Redesigning a four-helix minibinder against an AHSA1-type C-terminal domain

The target is the Activator of Hsp90 ATPase homologue 1/2-like C-terminal domain-containing protein, possibly one domain of a longer chain, and the binder is an 82-residue minibinder.

Target sequence: MKSIQQKYIINAPLAKVWQALVDPSLIEDWGGGPAKMGDQAGFEFELWGGDIYGKNIEVVPQSKLVQEWTAGEWNQPSKVTLTLSGKGNKTTVELLHEDVPDGETLEFEDGWKTNYLGPLKEYAENFL

Starting binder sequence: MTKEEIEELYKIAKEKWHEVHAFAKEKLSKKERKELAKKYPQGEIYRKLFIATKNSNPELAKYYFEKFMEHLEKIVEIAKKK

The two are predicted to dock like this:
Amino acid sequence: MKSIQQKYIINAPLAKVWQALVDPSLIEDWGGGPAKMGDQAGFEFELWGGDIYGKNIEVVPQSKLVQEWTAGEWNQPSKVTLTLSGKGNKTTVELLHEDVPDGETLEFEDGWKTNYLGPLKEYAENFL
Amino acid sequence: MTKEEIEELYKIAKEKWHEVHAFAKEKLSKKERKELAKKYPQGEIYRKLFIATKNSNPELAKYYFEKFMEHLEKIVEIAKKK
Repeated sequence: MKSIQQKYIINAPLAKVWQALVDPSLIEDWGGGPAKMGDQAGFEFELWGGDIYGKNIEVVPQSKLVQEWTAGEWNQPSKVTLTLSGKGNKTTVELLHEDVPDGETLEFEDGWKTNYLGPLKEYAENFL
Repeated sequence: MTKEEIEELYKIAKEKWHEVHAFAKEKLSKKERKELAKKYPQGEIYRKLFIATKNSNPELAKYYFEKFMEHLEKIVEIAKKK
């Protein structure tokens, strides 16, 4: 099991970036859909039509989202922590993704950049 | 074309996309769906271009909507043969 850490500086307000993480319609716009998502602890979510699925563990609005993530037939969920901070028109998002299966670490490292937080950043900066 | 008309196209596209994705998932394995996405990358391109243009250039957005819907129909036809 391995960990992934990434940091993004997004030129958009904190509230807008938060909505791009928890609003399924916005998730679908930036490329994470078909999506089921909500902003409550315990919410069972799906991303990319269920290719990734899991559950919200901790939700602190505009500050922290902790989720269990499972891909396919993994034996155990992984853990994703997204921490947001910022002021005005600039938001920092810090990713910690723990308990990633060793064989999947490089794919998920790249996938966060190319399929999730990268597209989310572009969307929030240009369309929100 | 009005903003209301383009938002209706957006709703139509999303509903169809959800239907087609569910149908493809029923008929095709994850590996087969990944290979299909590699073979026909234009679907995601048209979807993103529709989103990018729907508020700034509705005529162009309508064109991308139509191309995306054509792509979705092609995916349905391929999945039916499985």

Everything here is computed, not measured: the structures are models, and each verdict on binding is a prediction read from the modelled interface.

The site on the target is markedly acidic. E28 and D29 lie on a helix beside S25 and W30, D51 sits on a strand, and E104 and E107 lie on another helix. Between them are loops rich in glycine (G31, G33, G49, G50, G72), with P34 and W48 offering nonpolar surface. A71 and F127 add smaller greasy patches.

The starting binder meets this surface with three of its helices. On helix 1, Y10 and K14 engage D29 and the S25/E28 region, W17 and H18 cover E28 and P34, H21 lies against P34 and G49, and K25 hydrogen-bonds to the backbone of G49. On helix 2, K30 and R33 face D51 while K34 pairs with E107. On helix 3, R47 hydrogen-bonds to the backbone of E28 and D29, I51 rests on D29, and A52 touches F127. Helix 4 makes no steady contact.

1. Here H18N, R33W and I51V are examined together. Predicted binding to the target is greatly diminished by them, so the starting design stays the current lead. In that lead, H18 hydrogen-bonds to E28 and packs against E28 and P34, R33 forms a salt bridge with D51, and I51 lies on D29. The model finds no reliable placement for the variant, so its new contacts can't be read. Losing the positive charge opposite D51 may contribute, but the three substitutions can't be separated.

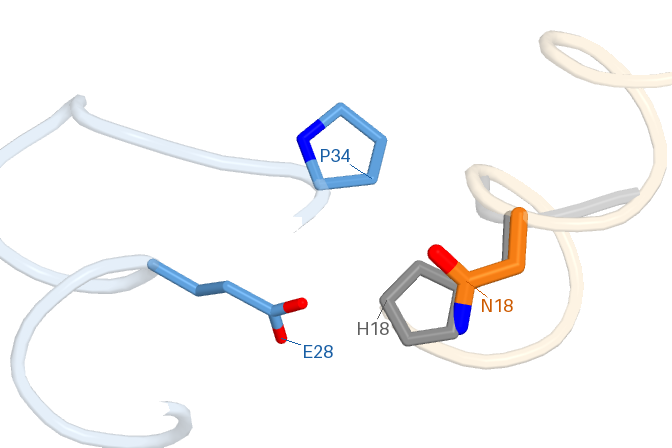
Close-up of H18N laid onto the earlier design's pose, with the old side chain in gray, the new one in orange and target residues E28 and P34 in blue. Dashes in these pictures mark polar contacts in a single prediction; only those that persist from model to model count as bonds in the text.

2. The W17R variant, set against the running best, is predicted to be a weaker binder of the target, and it is set aside. W17, on helix 1, packs on the target's E28, G33 and P34. R17 makes only slight contact with E28 and G33 and loses P34. K14 nearby also gives up its salt bridges with E28 and D29 and its hydrogen bond to the backbone of S25. The likely cost is the broad aromatic surface of tryptophan, with no firm new contact from arginine to make up for it.

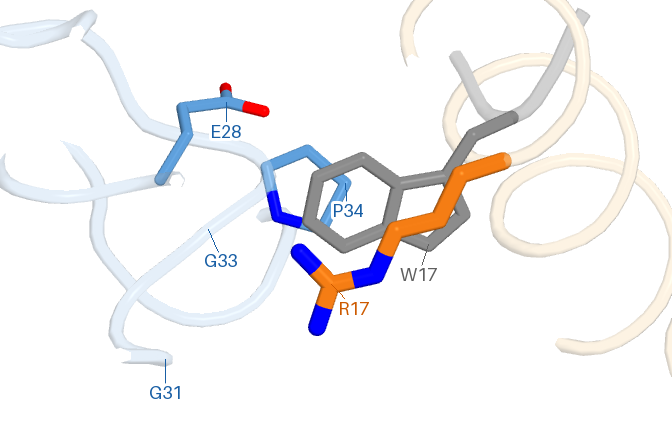
Close-up of W17R with target residues E28, G31, G33 and P34.

3. The predicted affinity of the K30F, E73K variant, set against the running best, comes out ahead, and it becomes the current lead. Position 30, on helix 2, packs on the target's D51 both before and after, now through an aromatic ring instead of a charged chain. Position 73, on helix 4, touches nothing steadily in either form. K14 loses its salt bridge with D29 and its hydrogen bond to the backbone of S25. The listed contacts therefore don't explain the gain, and it can't be assigned to either substitution.

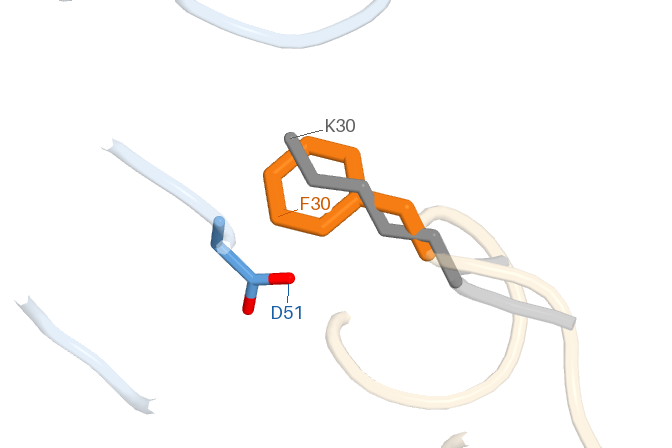
Close-up of K30F with target residue D51.

4. Here Y10F is examined. Binding to the target is predicted to be greatly diminished by it, and the lead is unchanged. Y10, on helix 1, hydrogen-bonds to the target's D29; F10 only grazes that residue. R47, on helix 3, also loses its hydrogen bond to the backbone of D29. Phenylalanine is tyrosine without the hydroxyl, so the simplest inference is that this polar group matters beside an acidic residue.

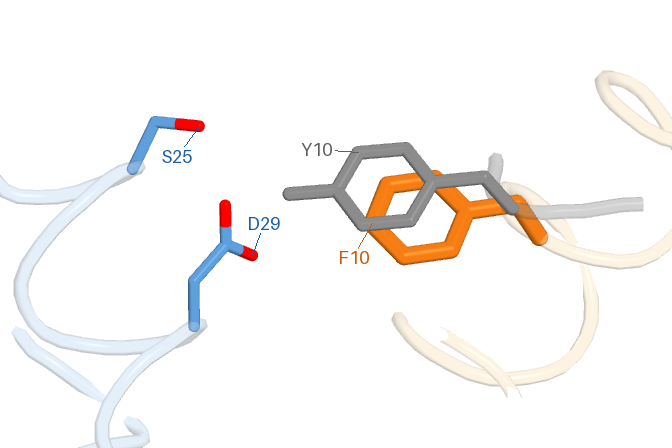
Close-up of Y10F with target residues S25 and D29.

5. The R47E variant, set against the running best, is predicted to be a far weaker binder of the target, and it is not carried forward. In the lead, R47 reaches from helix 3 to hydrogen-bond with the backbone of the target's E28 and D29. With glutamate there, the model no longer settles on a trustworthy arrangement. Placing a negative charge next to two acidic residues probably causes repulsion where arginine had been attracted.

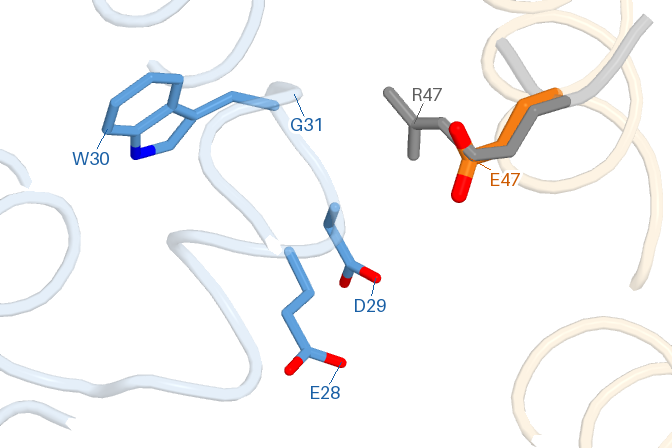
Close-up of R47E with target residues E28, D29, W30 and G31.

6. The predicted affinity of the K14N, A52L variant, set against the running best, comes out behind, so the lead holds. K14, on helix 1, hydrogen-bonds to the target's S25 and forms a salt bridge with E28; N14 keeps no steady contact. On helix 3, L52 still packs on F127, as A52 did. R47 also loses its hydrogen bond to the backbone of D29. Asparagine is shorter and uncharged, which may explain the lost contacts, though the pair leaves each substitution's share open.

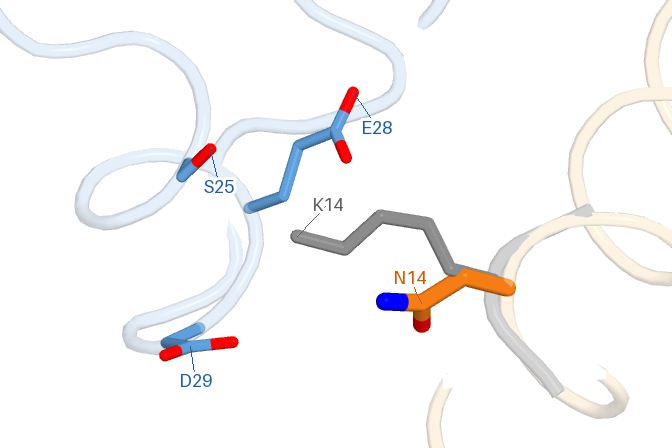
Close-up of K14N with target residues S25, E28 and D29.

7. Here H21F is examined. Binding to the target is predicted to be enhanced by it, and the variant becomes the current lead. H21, on helix 1, packs on the target's P34 and G49. F21 keeps both and adds W48. A larger, nonpolar aromatic side chain plausibly suits this patch of proline, tryptophan and glycine better than histidine does.

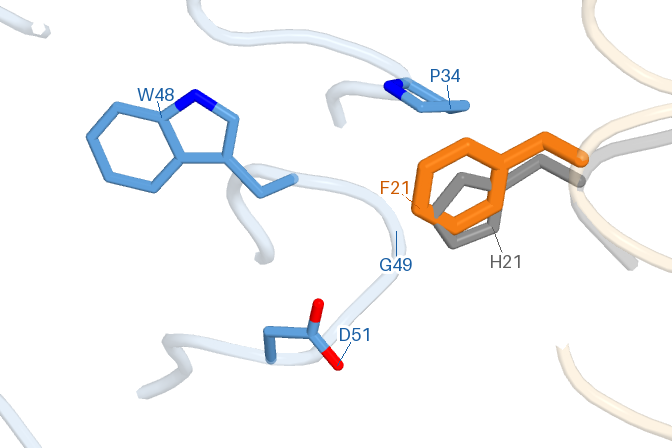
Close-up of H21F with target residues P34, W48, G49 and D51.

8. The W17R, A52P variant, set against the running best, is predicted to be a far weaker binder of the target, and it is dropped. R17 now hydrogen-bonds to the backbone of the target's G31 and G33, in place of W17's packing on E28, G33 and P34. P52 loses A52's contact with F127. The whole binder shifts: F30 gains A71 and G72, and K34 gains a salt bridge with E104, while K14 loses E28, K25 loses its salt bridge with D51, and R47 loses the backbone of E28. Proline fits poorly within a helix, so A52P may be partly responsible, but the pair doesn't isolate it.

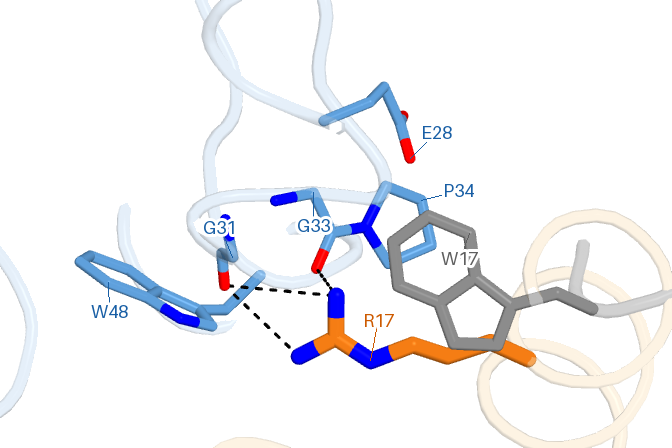
Close-up of W17R with target residues E28, G31, G33, P34 and W48.

9. The predicted affinity of the F21L, K34R, R47L variant, set against the running best, comes out far behind, and the lead remains. The lead has F21 on the target's P34, W48 and G49, K34 in a salt bridge with E107, and R47 hydrogen-bonded to the backbone of E28 and D29. The variant has no dependable modelled pose, so the replacements can't be judged contact by contact. Leucine can't supply the side-chain hydrogen bonds of R47, which may be part of the loss, but three substitutions are mixed here.

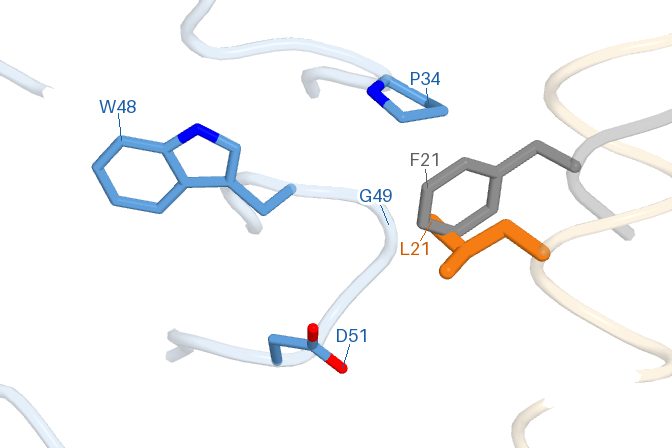
Close-up of F21L with target residues P34, W48, G49 and D51.

10. Here K25Y is examined. Binding to the target is predicted to be greatly diminished by it, and the variant is not kept. In the lead, K25, near the end of helix 1, hydrogen-bonds to the backbone of the target's G49 and forms a salt bridge with D51. Y25 merely brushes G49, G50 and D51. F21 loses W48, and a regained salt bridge between K14 and D29 doesn't compensate. Tyrosine carries no positive charge to offer D51, which probably accounts for some of the loss.

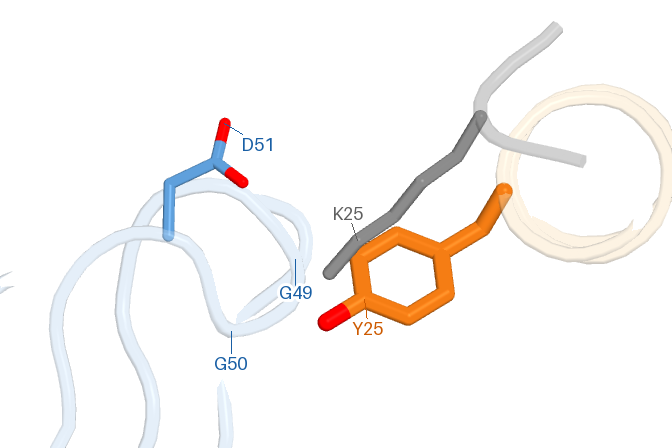
Close-up of K25Y with target residues G49, G50 and D51.

11. The W17R, K25Y, E26P variant, set against the running best, is predicted to be a far weaker binder of the target, so the lead stands. All three positions are on helix 1. W17 packs on the target's E28, G33 and P34, K25 holds G49 and D51, and E26 has no steady contact. The model gives no credible pose once they change. The loss of lysine's charge near D51 fits the result of K25Y alone, but the contributions of W17R and E26P remain unresolved.

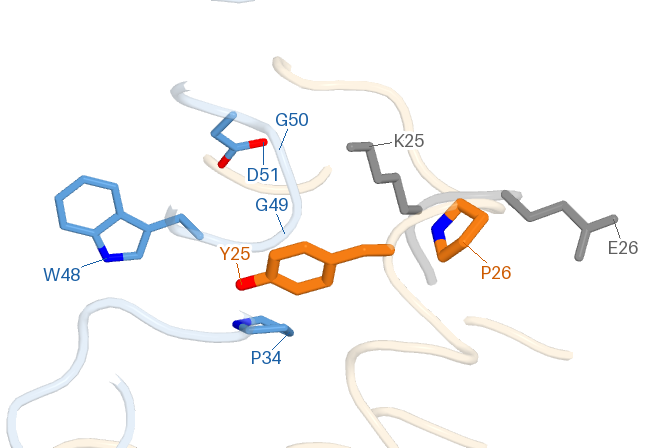
Close-up of K25Y and E26P with target residues P34, W48, G49, G50 and D51.

12. The predicted affinity of the E26P variant, set against the running best, comes out behind, and it is discarded. Position 26 makes no steady contact with the target before or after. The changes appear at its neighbors: F21 loses W48 and K25 loses its salt bridge with D51, while K14 gains a salt bridge with D29 and a hydrogen bond to the backbone of S25. Since proline tends to disrupt helices, the likely effect is indirect, through the placement of helix 1.

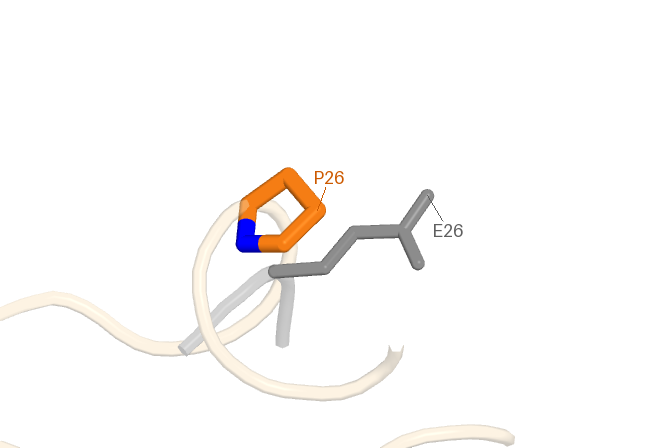
Close-up of E26P, where no target residue is close enough to be drawn.

13. Here K14N is examined on its own. Binding to the target is predicted to be diminished by it, and the lead is retained. K14 hydrogen-bonds to the target's S25 and forms a salt bridge with E28; N14 holds neither. R47 again loses its hydrogen bond to the backbone of D29. An uncharged, shorter side chain is a poor substitute for lysine beside acidic E28, which is the probable reason.

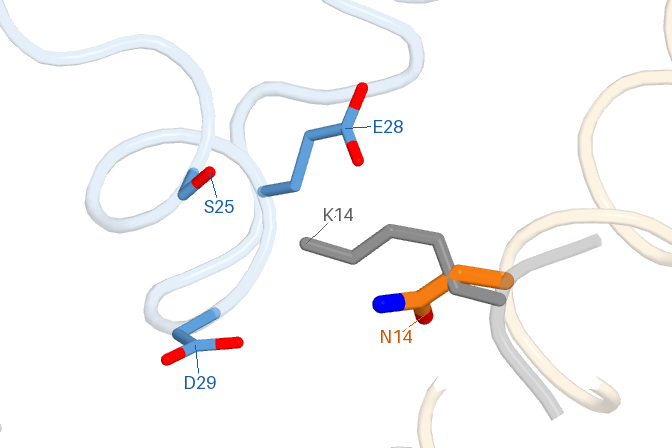
Close-up of K14N with target residues S25, E28 and D29.

14. The W17R, K25Y variant, set against the running best, is predicted to be a far weaker binder of the target, and it goes no further. It removes W17's packing on the target's E28, G33 and P34 along with K25's hydrogen bond to the backbone of G49 and salt bridge with D51. No convincing pose emerges, so any new contacts are unknown. Losing the lysine charge near D51 is again a plausible factor, with the share due to W17R unclear.

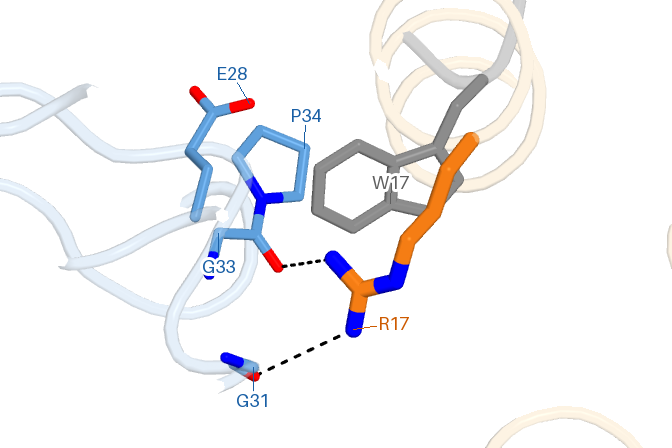
Close-up of W17R with target residues E28, G31, G33 and P34.

15. The predicted affinity of the Y10K variant, set against the running best, comes out behind, and the lead is unchanged. In this lead, Y10 hydrogen-bonds to the target's S25 and D29 and also packs on D29. K10 replaces all of that with a salt bridge to D29. The charge is well matched, yet it doesn't appear to repay the loss of tyrosine's combined polar and aromatic contact.

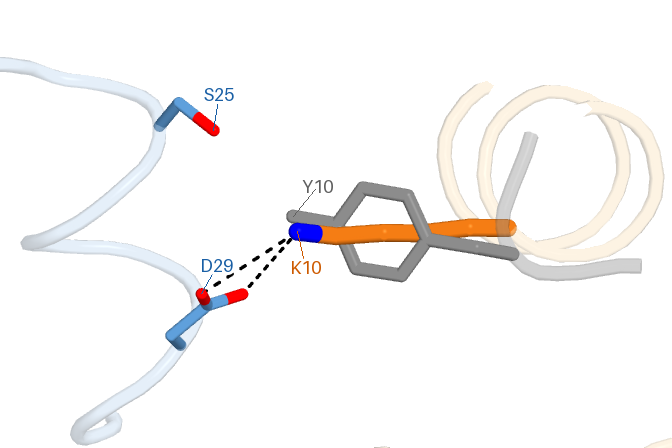
Close-up of Y10K with target residues S25 and D29.

16. Here W17R, A37R and K81E are examined together. Binding to the target is predicted to be enhanced by them, and the variant becomes the current lead. R17 exchanges W17's packing for a hydrogen bond to the backbone of the target's G33. On helix 2, R37 forms a salt bridge with D51 where A37 had no steady contact, and F30 now also packs on A71 and G72. Position 81, on helix 4, stays out of contact. There are costs: K14 loses E28, F21 loses G49, and K25 loses its salt bridge with D51. The new charge pairing at D51 may help, but no variant isolates it.

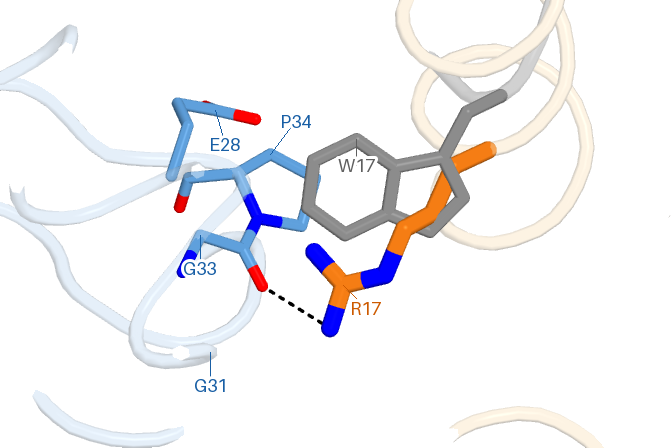
Close-up of W17R with target residues E28, G31, G33 and P34.

This last variant is the overall best, and it is predicted to bind far better than the starting design. It carries W17R, H21F, K30F, A37R, E73K and K81E.

Final binder sequence: MTKEEIEELYKIAKEKRHEVFAFAKEKLSFKERKELRKKYPQGEIYRKLFIATKNSNPELAKYYFEKFMEHLKKIVEIAKEK

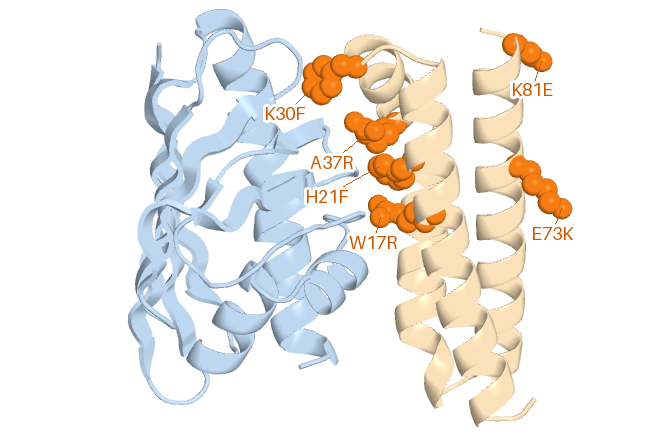
The whole final complex, with the target in pale blue, the binder in pale orange and the side chains that differ from the start as orange spheres.

What this target wants, as far as the predictions favor it, is a binder that answers its acidic residues with positive charge and polar contacts, and its proline and tryptophan with an aromatic side chain. Position 10 favors tyrosine: both phenylalanine and lysine score as losses, so neither the ring nor a charge alone suffices near D29. Position 47 favors arginine, whose side chain reaches the backbone of E28 and D29; glutamate alone is strongly disfavored, and leucine fails in a mixed variant.

Position 25 favors lysine. It keeps its hydrogen bond to the backbone of G49 in the final design even after its salt bridge with D51 is gone, and tyrosine fails there alone and in combination. Position 14 favors lysine over asparagine in the earlier leads, although K14 is no longer among the contacts of the final design, where its value is untested. Position 21 favors phenylalanine against P34 and W48.

Around D51, the final design gathers R33 and R37 in salt bridges, with F30 packing alongside. That arrangement looks favorable, but K30F and A37R were each tested only with other substitutions. Position 17 depends on context: arginine in place of tryptophan is predicted to hurt alone, yet it belongs to the best design when combined with A37R and K81E. H18, K34, I51 and A52 also touch the target, but no variant isolates their importance.

The things to avoid are negative charge facing E28 and D29, loss of the lysine at position 25, and proline within helix 1 at position 26, which is predicted to weaken binding without touching the target at all. Proline at position 52 is also suspect, though it was tried only alongside W17R.